Designing a nanobody against Immunity protein 50 from Cystobacter fuscus

The target is Immunity protein 50, or possibly one domain of it: MDWVDLLDKTVFLRKLYPVAPSLRKVRLLEVGLLADDGDTVSIRFDLNDFPVAPPPKWIKACANTAQVRLLCIGVLGLELRGWTSNIIADIDIARSEEKGLIVTASAEGVRFRGVFEFIWVDAVSGYTQNLKEGQAHGSA

The starting nanobody, numbered sequentially rather than by an antibody scheme, is: DVQLQESGGGLVQAGGSLRLSCAASGSNLDFYLWGWWRQAPGKEREFVARILTNGNTKLADSVKGRFTISIDSAENTLALQMNRLKPEDTAVYYCFARNSNGYWGQGTQVTVSS

Predicted structure:
Amino acid sequence: MDWVDLLDKTVFLRKLYPVAPSLRKVRLLEVGLLADDGDTVSIRFDLNDFPVAPPPKWIKACANTAQVRLLCIGVLGLELRGWTSNIIADIDIARSEEKGLIVTASAEGVRFRGVFEFIWVDAVSGYTQNLKEGQAHGSA
Amino acid sequence: DVQLQESGGGLVQAGGSLRLSCAASGSNLDFYLWGWWRQAPGKEREFVARILTNGNTKLADSVKGRFTISIDSAENTLALQMNRLKPEDTAVYYCFARNSNGYWGQGTQVTVSS
Repeated sequence: MDWVDLLDKTVFLRKLYPVAPSLRKVRLLEVGLLADDGDTVSIRFDLNDFPVAPPPKWIKACANTAQVRLLCIGVLGLELRGWTSNIIADIDIARSEEKGLIVTASAEGVRFRGVFEFIWVDAVSGYTQNLKEGQAHGSA
Repeated sequence: DVQLQESGGGLVQAGGSLRLSCAASGSNLDFYLWGWWRQAPGKEREFVARILTNGNTKLADSVKGRFTISIDSAENTLALQMNRLKPEDTAVYYCFARNSNGYWGQGTQVTVSS
């Protein structure tokens, strides 16, 4: 069972990636804690694999990187140790033995673990890395 | 755009009941979470109850056992059944719904007299 099979709202992601893309050594960009709306955590990261047949809109924009934003809904447990810039993490998504889904992200100096009732794919977007505007302005 | 409209507020004696409703209209009404927050005069807005599309609910301790939250996904409506009301429940009650964005209603007044 691929990690995508555990998520909801996956139609567009599956269209871009008939075989689930690797979550090894992905660039973790954001963990958002949305406590005011009932315990939602957003997770945003770049994939290392770009789709073979990207949408025409991505081609027109000269996109070279696919980014995923997940909404991890119904927090049952949450732990975060450490945080730094430029996090390259192994992400794992698995079903819990008791209830819910376990999401982990592990990188040097960063460890995230959350348990959630379900997960939506909120967005899959294409963008361009290594355009000089990011380097000229420093870190994003 | 999304619009949320609350109804069912009013004046009720302590020990009584009210049922609040919230109807959503507009585009992109595929919410994963609905909820109720309330705000009494001079106080911060506080959590009352929320329900996830999988049916799971969470209620504030102060209303647990007295309030019941429910949704009708086919009608895009949220309800809050409020029983055994107390003067402390007096507040403006706001409907909230979330997909990629969060949306708030305009609020409905609930007043509980002793």

All structures and binding effects described here come from computation, and none has been measured.

1. The first variant carries Asp30→Leu in the binder's CDR1 loop, and predicted affinity falls. Asp30 forms a salt bridge with the target's Lys9, whereas the leucine variant cannot be placed on the target with confidence. Losing the charge pair is a plausible cause in this setting. The starting design stays.

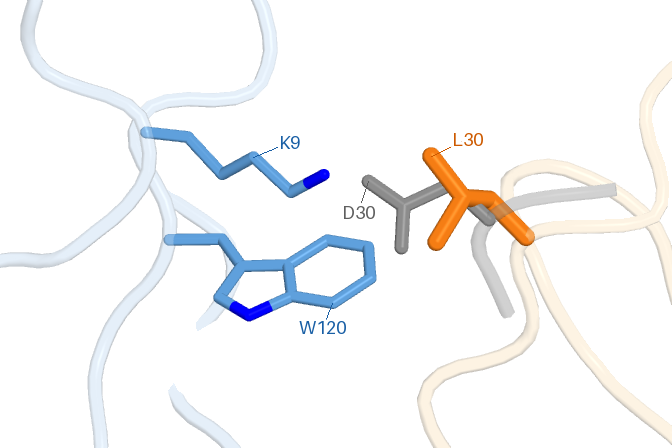
Asp30→Leu, with the old side chain in gray, the new one in orange and target residues Lys9 and Trp120 in blue. Throughout, dashed lines are the polar contacts of just the one model drawn; the text goes by what most predictions agree on, which may be fewer bonds.

2. Arg50→His, in CDR2, is inferior by the score. The arginine only grazes the target's Asp39, Gly74 and Glu117, so direct contacts do little to explain why the variant lacks a reliable pose. A long, positive side chain may suit these acidic neighbours better than a short, mostly neutral histidine.

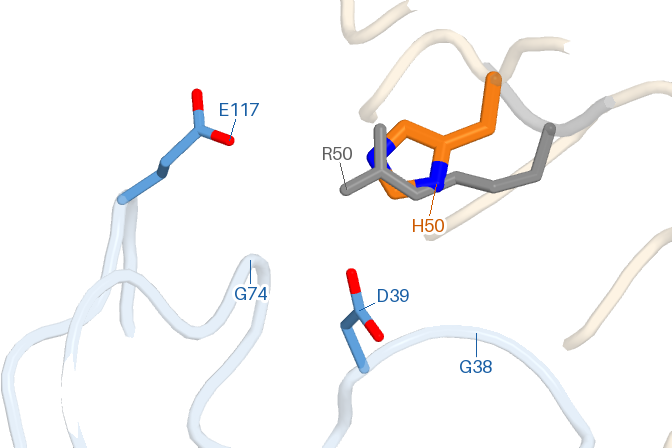
Arg50→His beside target residues Asp39, Gly74 and Glu117.

3. With Tyr32→Met in CDR1, predicted affinity drops. The tyrosine hydrogen-bonds to the target's Thr40 and lies against a largely hydrophobic strand surface made of Thr40, Leu71, Ile73, Phe118 and Trp120. Methionine is hydrophobic too, yet it leaves the binding mode uncertain, perhaps because a flexible chain holds this spot less firmly than a ring.

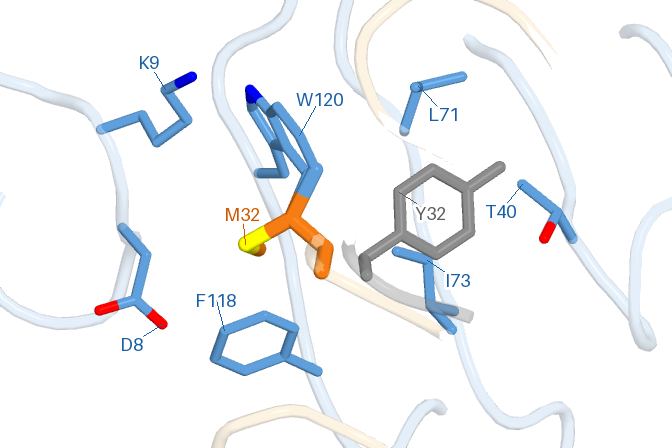
Tyr32→Met among target residues including Thr40, Leu71, Ile73, Phe118 and Trp120.

4. Asn56→Ser, in CDR2, is predicted to be advantageous. Asparagine both hydrogen-bonds to the target's Glu117 and rests against it, while serine keeps just the hydrogen bond. The contacts offer no clear reason for the gain, although a smaller side chain may make the same bond with less crowding. This variant becomes the best design so far.

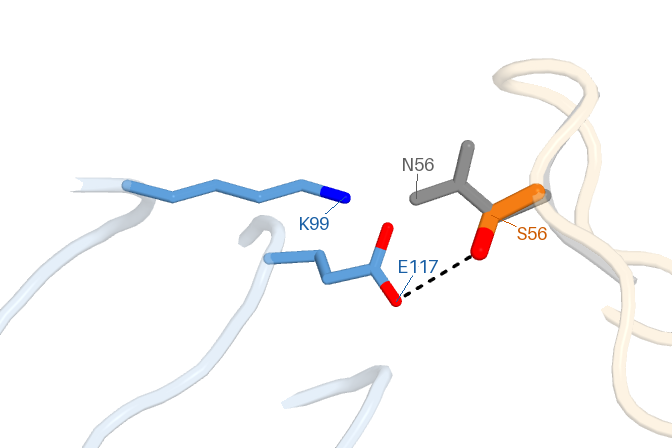
Asn56→Ser with target residues Lys99 and Glu117.

5. Tyr32→Arg, made on top of Ser56, sends predicted affinity sharply down. The tyrosine's hydrogen bond and packing give way to a complex with no dependable arrangement. The likely problem is that arginine brings a charge onto the target's Leu71, Ile73, Phe118 and Trp120, which offer little to make up for the water it would shed.

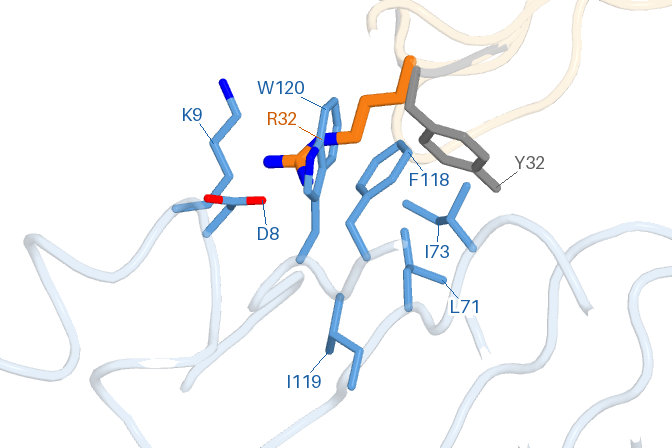
Tyr32→Arg laid onto the earlier design's pose, near target residues including Leu71, Ile73, Phe118 and Trp120.

6. At the same position, Tyr32→Pro is superior by the score. Proline has a smaller footprint, touching the target's Ile73 and Trp120 and giving up the hydrogen bond to Thr40. Other contacts shift as well: the binder's Asp30 now leans on the target's Lys9 and Trp120, and its Arg98 reaches the target's Leu34. Meanwhile, binder Leu33 leaves target Asp37, and binder Asn54 loses its hydrogen bond to target Glu117. Proline restricts the backbone, so it may hold CDR1 in a shape that seats the whole binder better. Pro32 is carried forward.

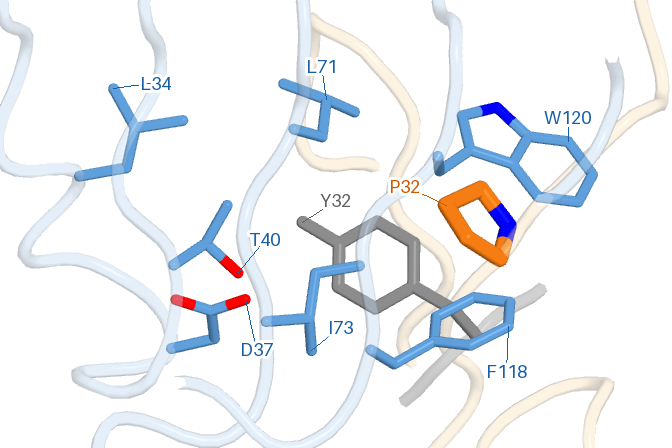
Tyr32→Pro with target residues including Thr40, Ile73, Phe118 and Trp120.

7. Leu29→Thr, in CDR1, leaves predicted affinity essentially unchanged. Neither side chain makes lasting contact with the target, which probably explains why trading a hydrophobic residue for a small polar one matters so little. The swap is not kept.

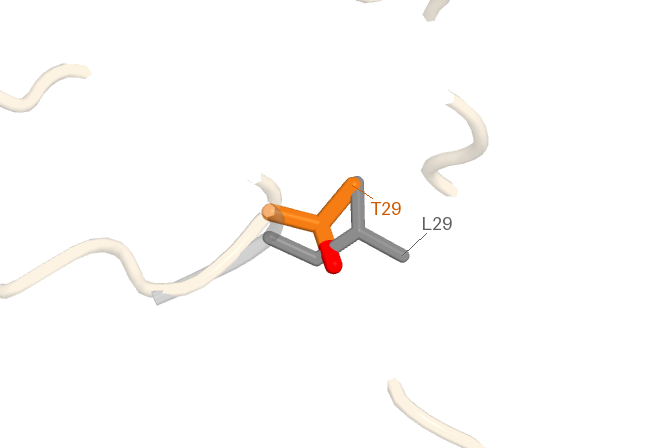
Leu29→Thr, with no target residue close enough to be drawn.

8. The CDR2 swap Leu52→His is predicted to be severely damaging. Leucine nestles against the target's Ile73 and Phe118, and with histidine there is no convincing model of the complex. A flat, polar ring seems a poor substitute for an aliphatic side chain on this hydrophobic patch, and Leu52 stays.

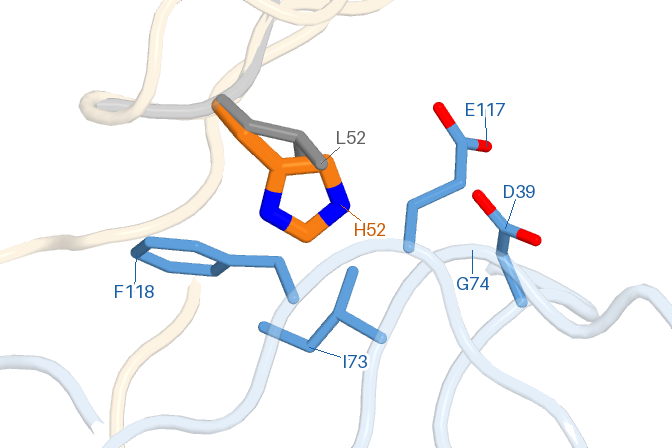
Leu52→His laid onto the earlier design's pose, near target residues including Ile73, Glu117 and Phe118.

9. In CDR3, Ser100→Thr is predicted to be tolerated, with no real gain. In the best design so far, serine only brushes the target's Arg69, Leu71 and Asp122. Threonine hydrogen-bonds to Arg69 and Asp122 and also sits against Arg69. Such bonds may merely replace those the same groups would make with water, so a richer set of contacts need not mean a better design. Serine remains in place.

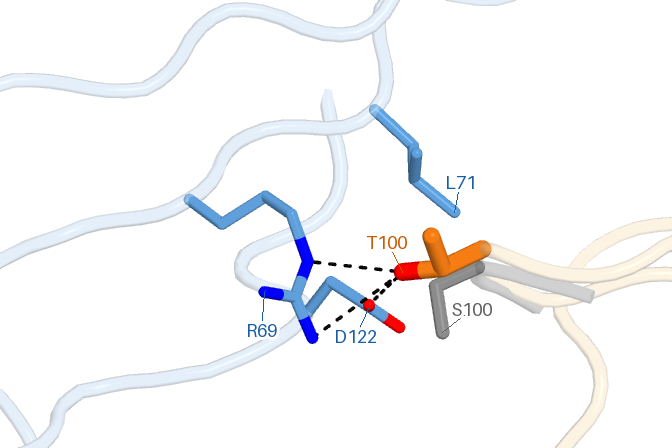
Ser100→Thr facing target residues Arg69, Leu71 and Asp122.

10. Arg50→Tyr is far inferior by the score. In the best design so far, this CDR2 arginine forms salt bridges with the target's Asp39 and Glu117, which it hardly reached at the start. Tyrosine has no positive charge to offer them, a likely reason why the variant finds no well-defined pose.

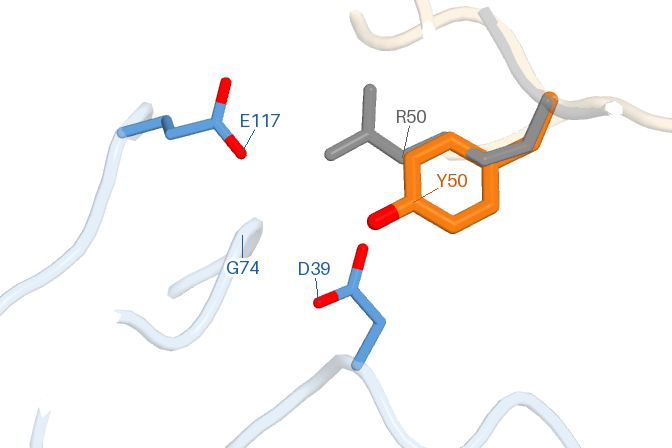
Arg50→Tyr laid onto the earlier design's pose, with target residues Asp39, Gly74 and Glu117.

11. With Phe31→Ser in CDR1, predicted affinity falls steeply. Both residues make only glancing contact with the target's Trp120, so the local contacts do not explain the drop. Elsewhere, the binder's Phe96 in CDR3 loses its packing against the target's Asp36. One possibility is that Phe31 supports the binder's own loops and so shapes the interface indirectly. The phenylalanine is retained.

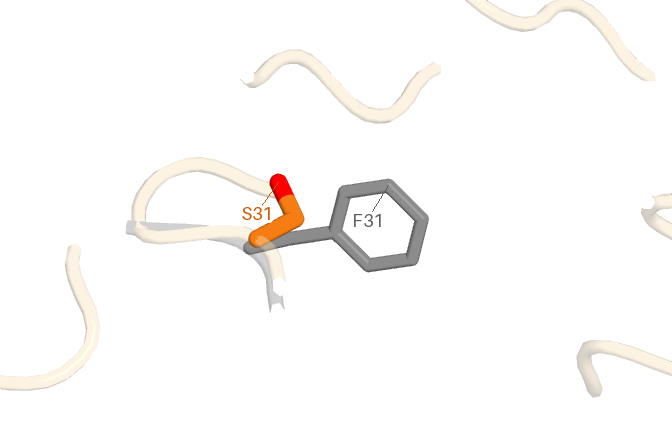
Phe31→Ser, with no target residue near enough to appear.

12. Leu33→Met, also in CDR1, raises predicted affinity. Leucine rests on the target's Ile73, and methionine keeps that contact while extending to Asp37. Its longer, unbranched chain appears well suited to spanning the gap between the hydrophobic strand surface and the acidic loop. Met33 joins Pro32 and Ser56 in the best design so far.

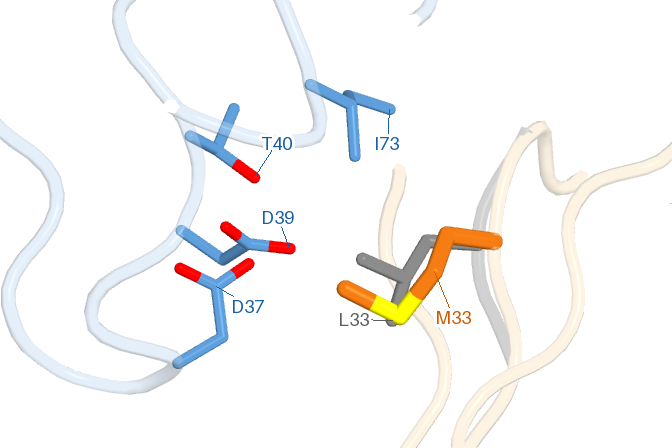
Leu33→Met with target residues Asp37, Asp39, Thr40 and Ile73.

13. Asp30→Leu returns on this newer background and comes out about level by the score. Aspartate pairs with the target's Lys9 and touches Trp120, while leucine packs against both. That packing may offset the lost salt bridge. The same swap was unfavorable in the starting design, a reminder that an outcome depends on the surrounding sequence. Asp30 stays.

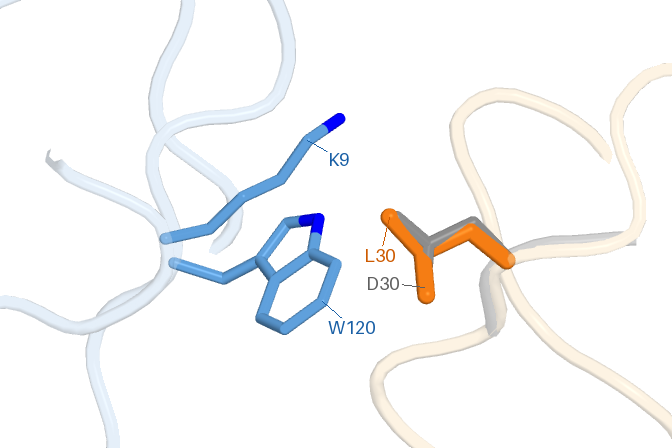
Asp30→Leu in the newer design, beside target residues Lys9 and Trp120.

14. When CDR3 takes Ser100→Ile, predicted affinity rises. Where serine skims the target's Arg69, Leu71 and Asp122, isoleucine settles against Arg69, and the binder's Arg98 gains packing with the target's Asp37. An arginine has a hydrocarbon stretch that a nonpolar neighbour can cover. Since threonine's hydrogen bonds brought no gain in an earlier design, nonpolar bulk may be what counts here. Ile100 is adopted.

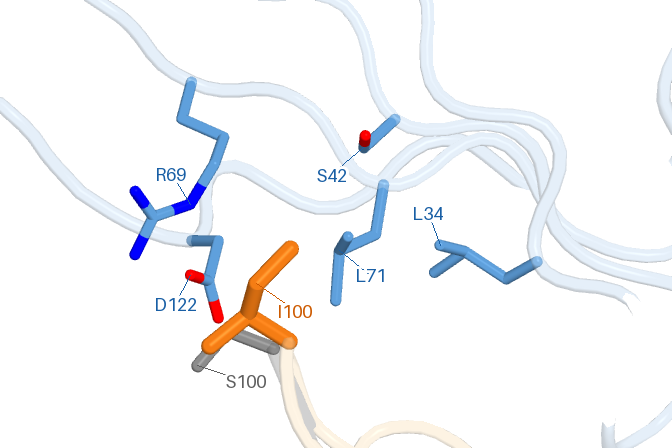
Ser100→Ile with target residues including Arg69, Leu71 and Asp122.

15. Asp30→Glu is predicted to be neutral. The longer acid preserves the salt bridge to the target's Lys9 but no longer lies against Trp120. Together with the leucine variant, this suggests that the position can now rely on either charge pairing or packing. The swap is not carried forward.

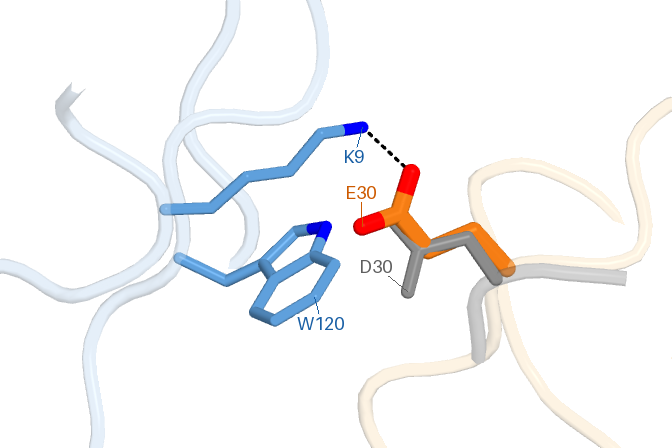
Asp30→Glu next to target residues Lys9 and Trp120.

16. Arg98→Tyr, in CDR3, is predicted to be highly damaging. Arginine forms salt bridges with the target's Asp36 and Asp37 and lies along Leu34, Asp37 and Thr40. The tyrosine variant yields no trustworthy placement, presumably because a rigid, neutral ring cannot supply the charge and flexible reach that suit this acidic loop.

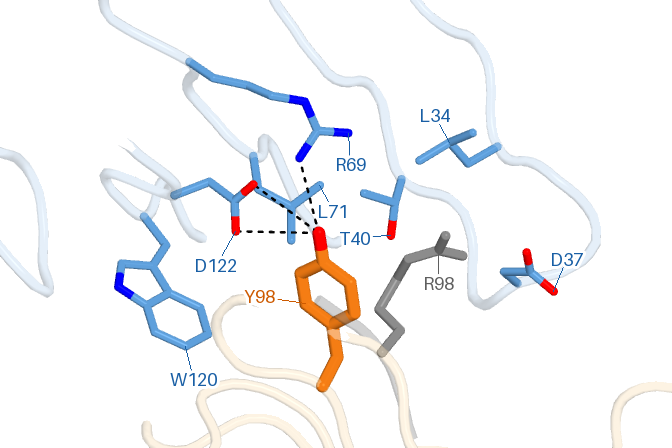
Arg98→Tyr among target residues including Leu34, Asp37 and Thr40.

17. With Arg50→Leu in CDR2, predicted affinity plunges. Leucine cannot reproduce the salt bridges to the target's Asp39 and Glu117, and the binder's position again becomes uncertain. Histidine, tyrosine and leucine differ widely in shape, but none carries a dependable positive charge, which points to charge as the missing feature.

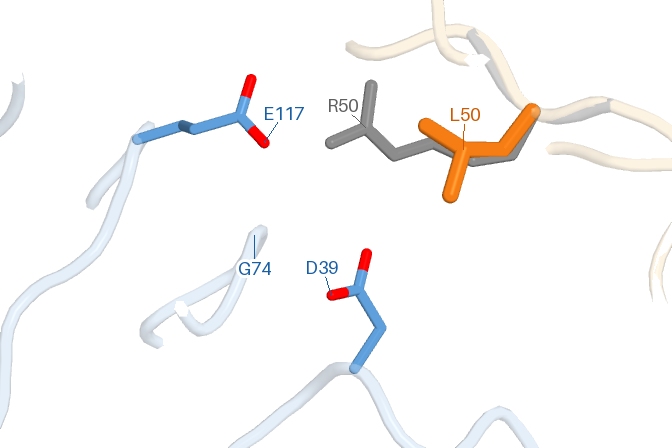
Arg50→Leu laid onto the earlier design's pose, with target residues Asp39, Gly74 and Glu117.

The best design overall is variant 14, which carries Tyr32→Pro/Leu33→Met/Asn56→Ser/Ser100→Ile. It is far superior to the starting nanobody by the score, and its interface is modelled with confidence.

Its sequence is: DVQLQESGGGLVQAGGSLRLSCAASGSNLDFPMWGWWRQAPGKEREFVARILTNGSTKLADSVKGRFTISIDSAENTLALQMNRLKPEDTAVYYCFARNINGYWGQGTQVTVSS

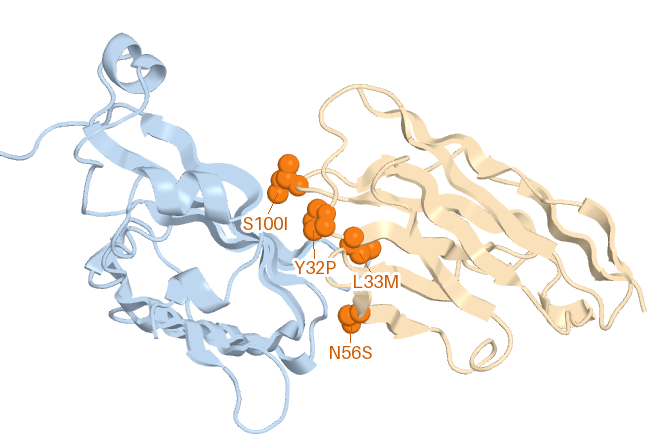
The final complex, with the target in pale blue, the binder in pale orange and the side chains that differ from the start as orange spheres.

Against this target, the predictions favor a binder that meets its acidic residues with positive charge. The binder's Arg50 pairs with the target's Asp39 and Glu117, and its Arg98 with Asp36 and Asp37. The binder's Trp37 and Phe96 also press against the acidic loop, though neither was varied.

On the neighbouring hydrophobic strands, the predictions favor well-fitted nonpolar side chains: Leu52 against the target's Ile73 and Phe118, a compact, rigid Pro32 against Ile73 and Trp120, and Met33 stretching from Ile73 to Asp37. They also prefer isoleucine at binder position 100, beside the target's Arg69, and a small serine at 56, even though it is not among the final design's steady contacts. Position 29 accepts threonine, and in the improved designs position 30 accepts aspartate, glutamate or leucine.

The modelled results argue against removing the charge at binder position 50 or 98, placing histidine at 52, or putting arginine or methionine at 32. They also favor keeping Phe31, which seems to matter much more than its slight contact with the target would suggest.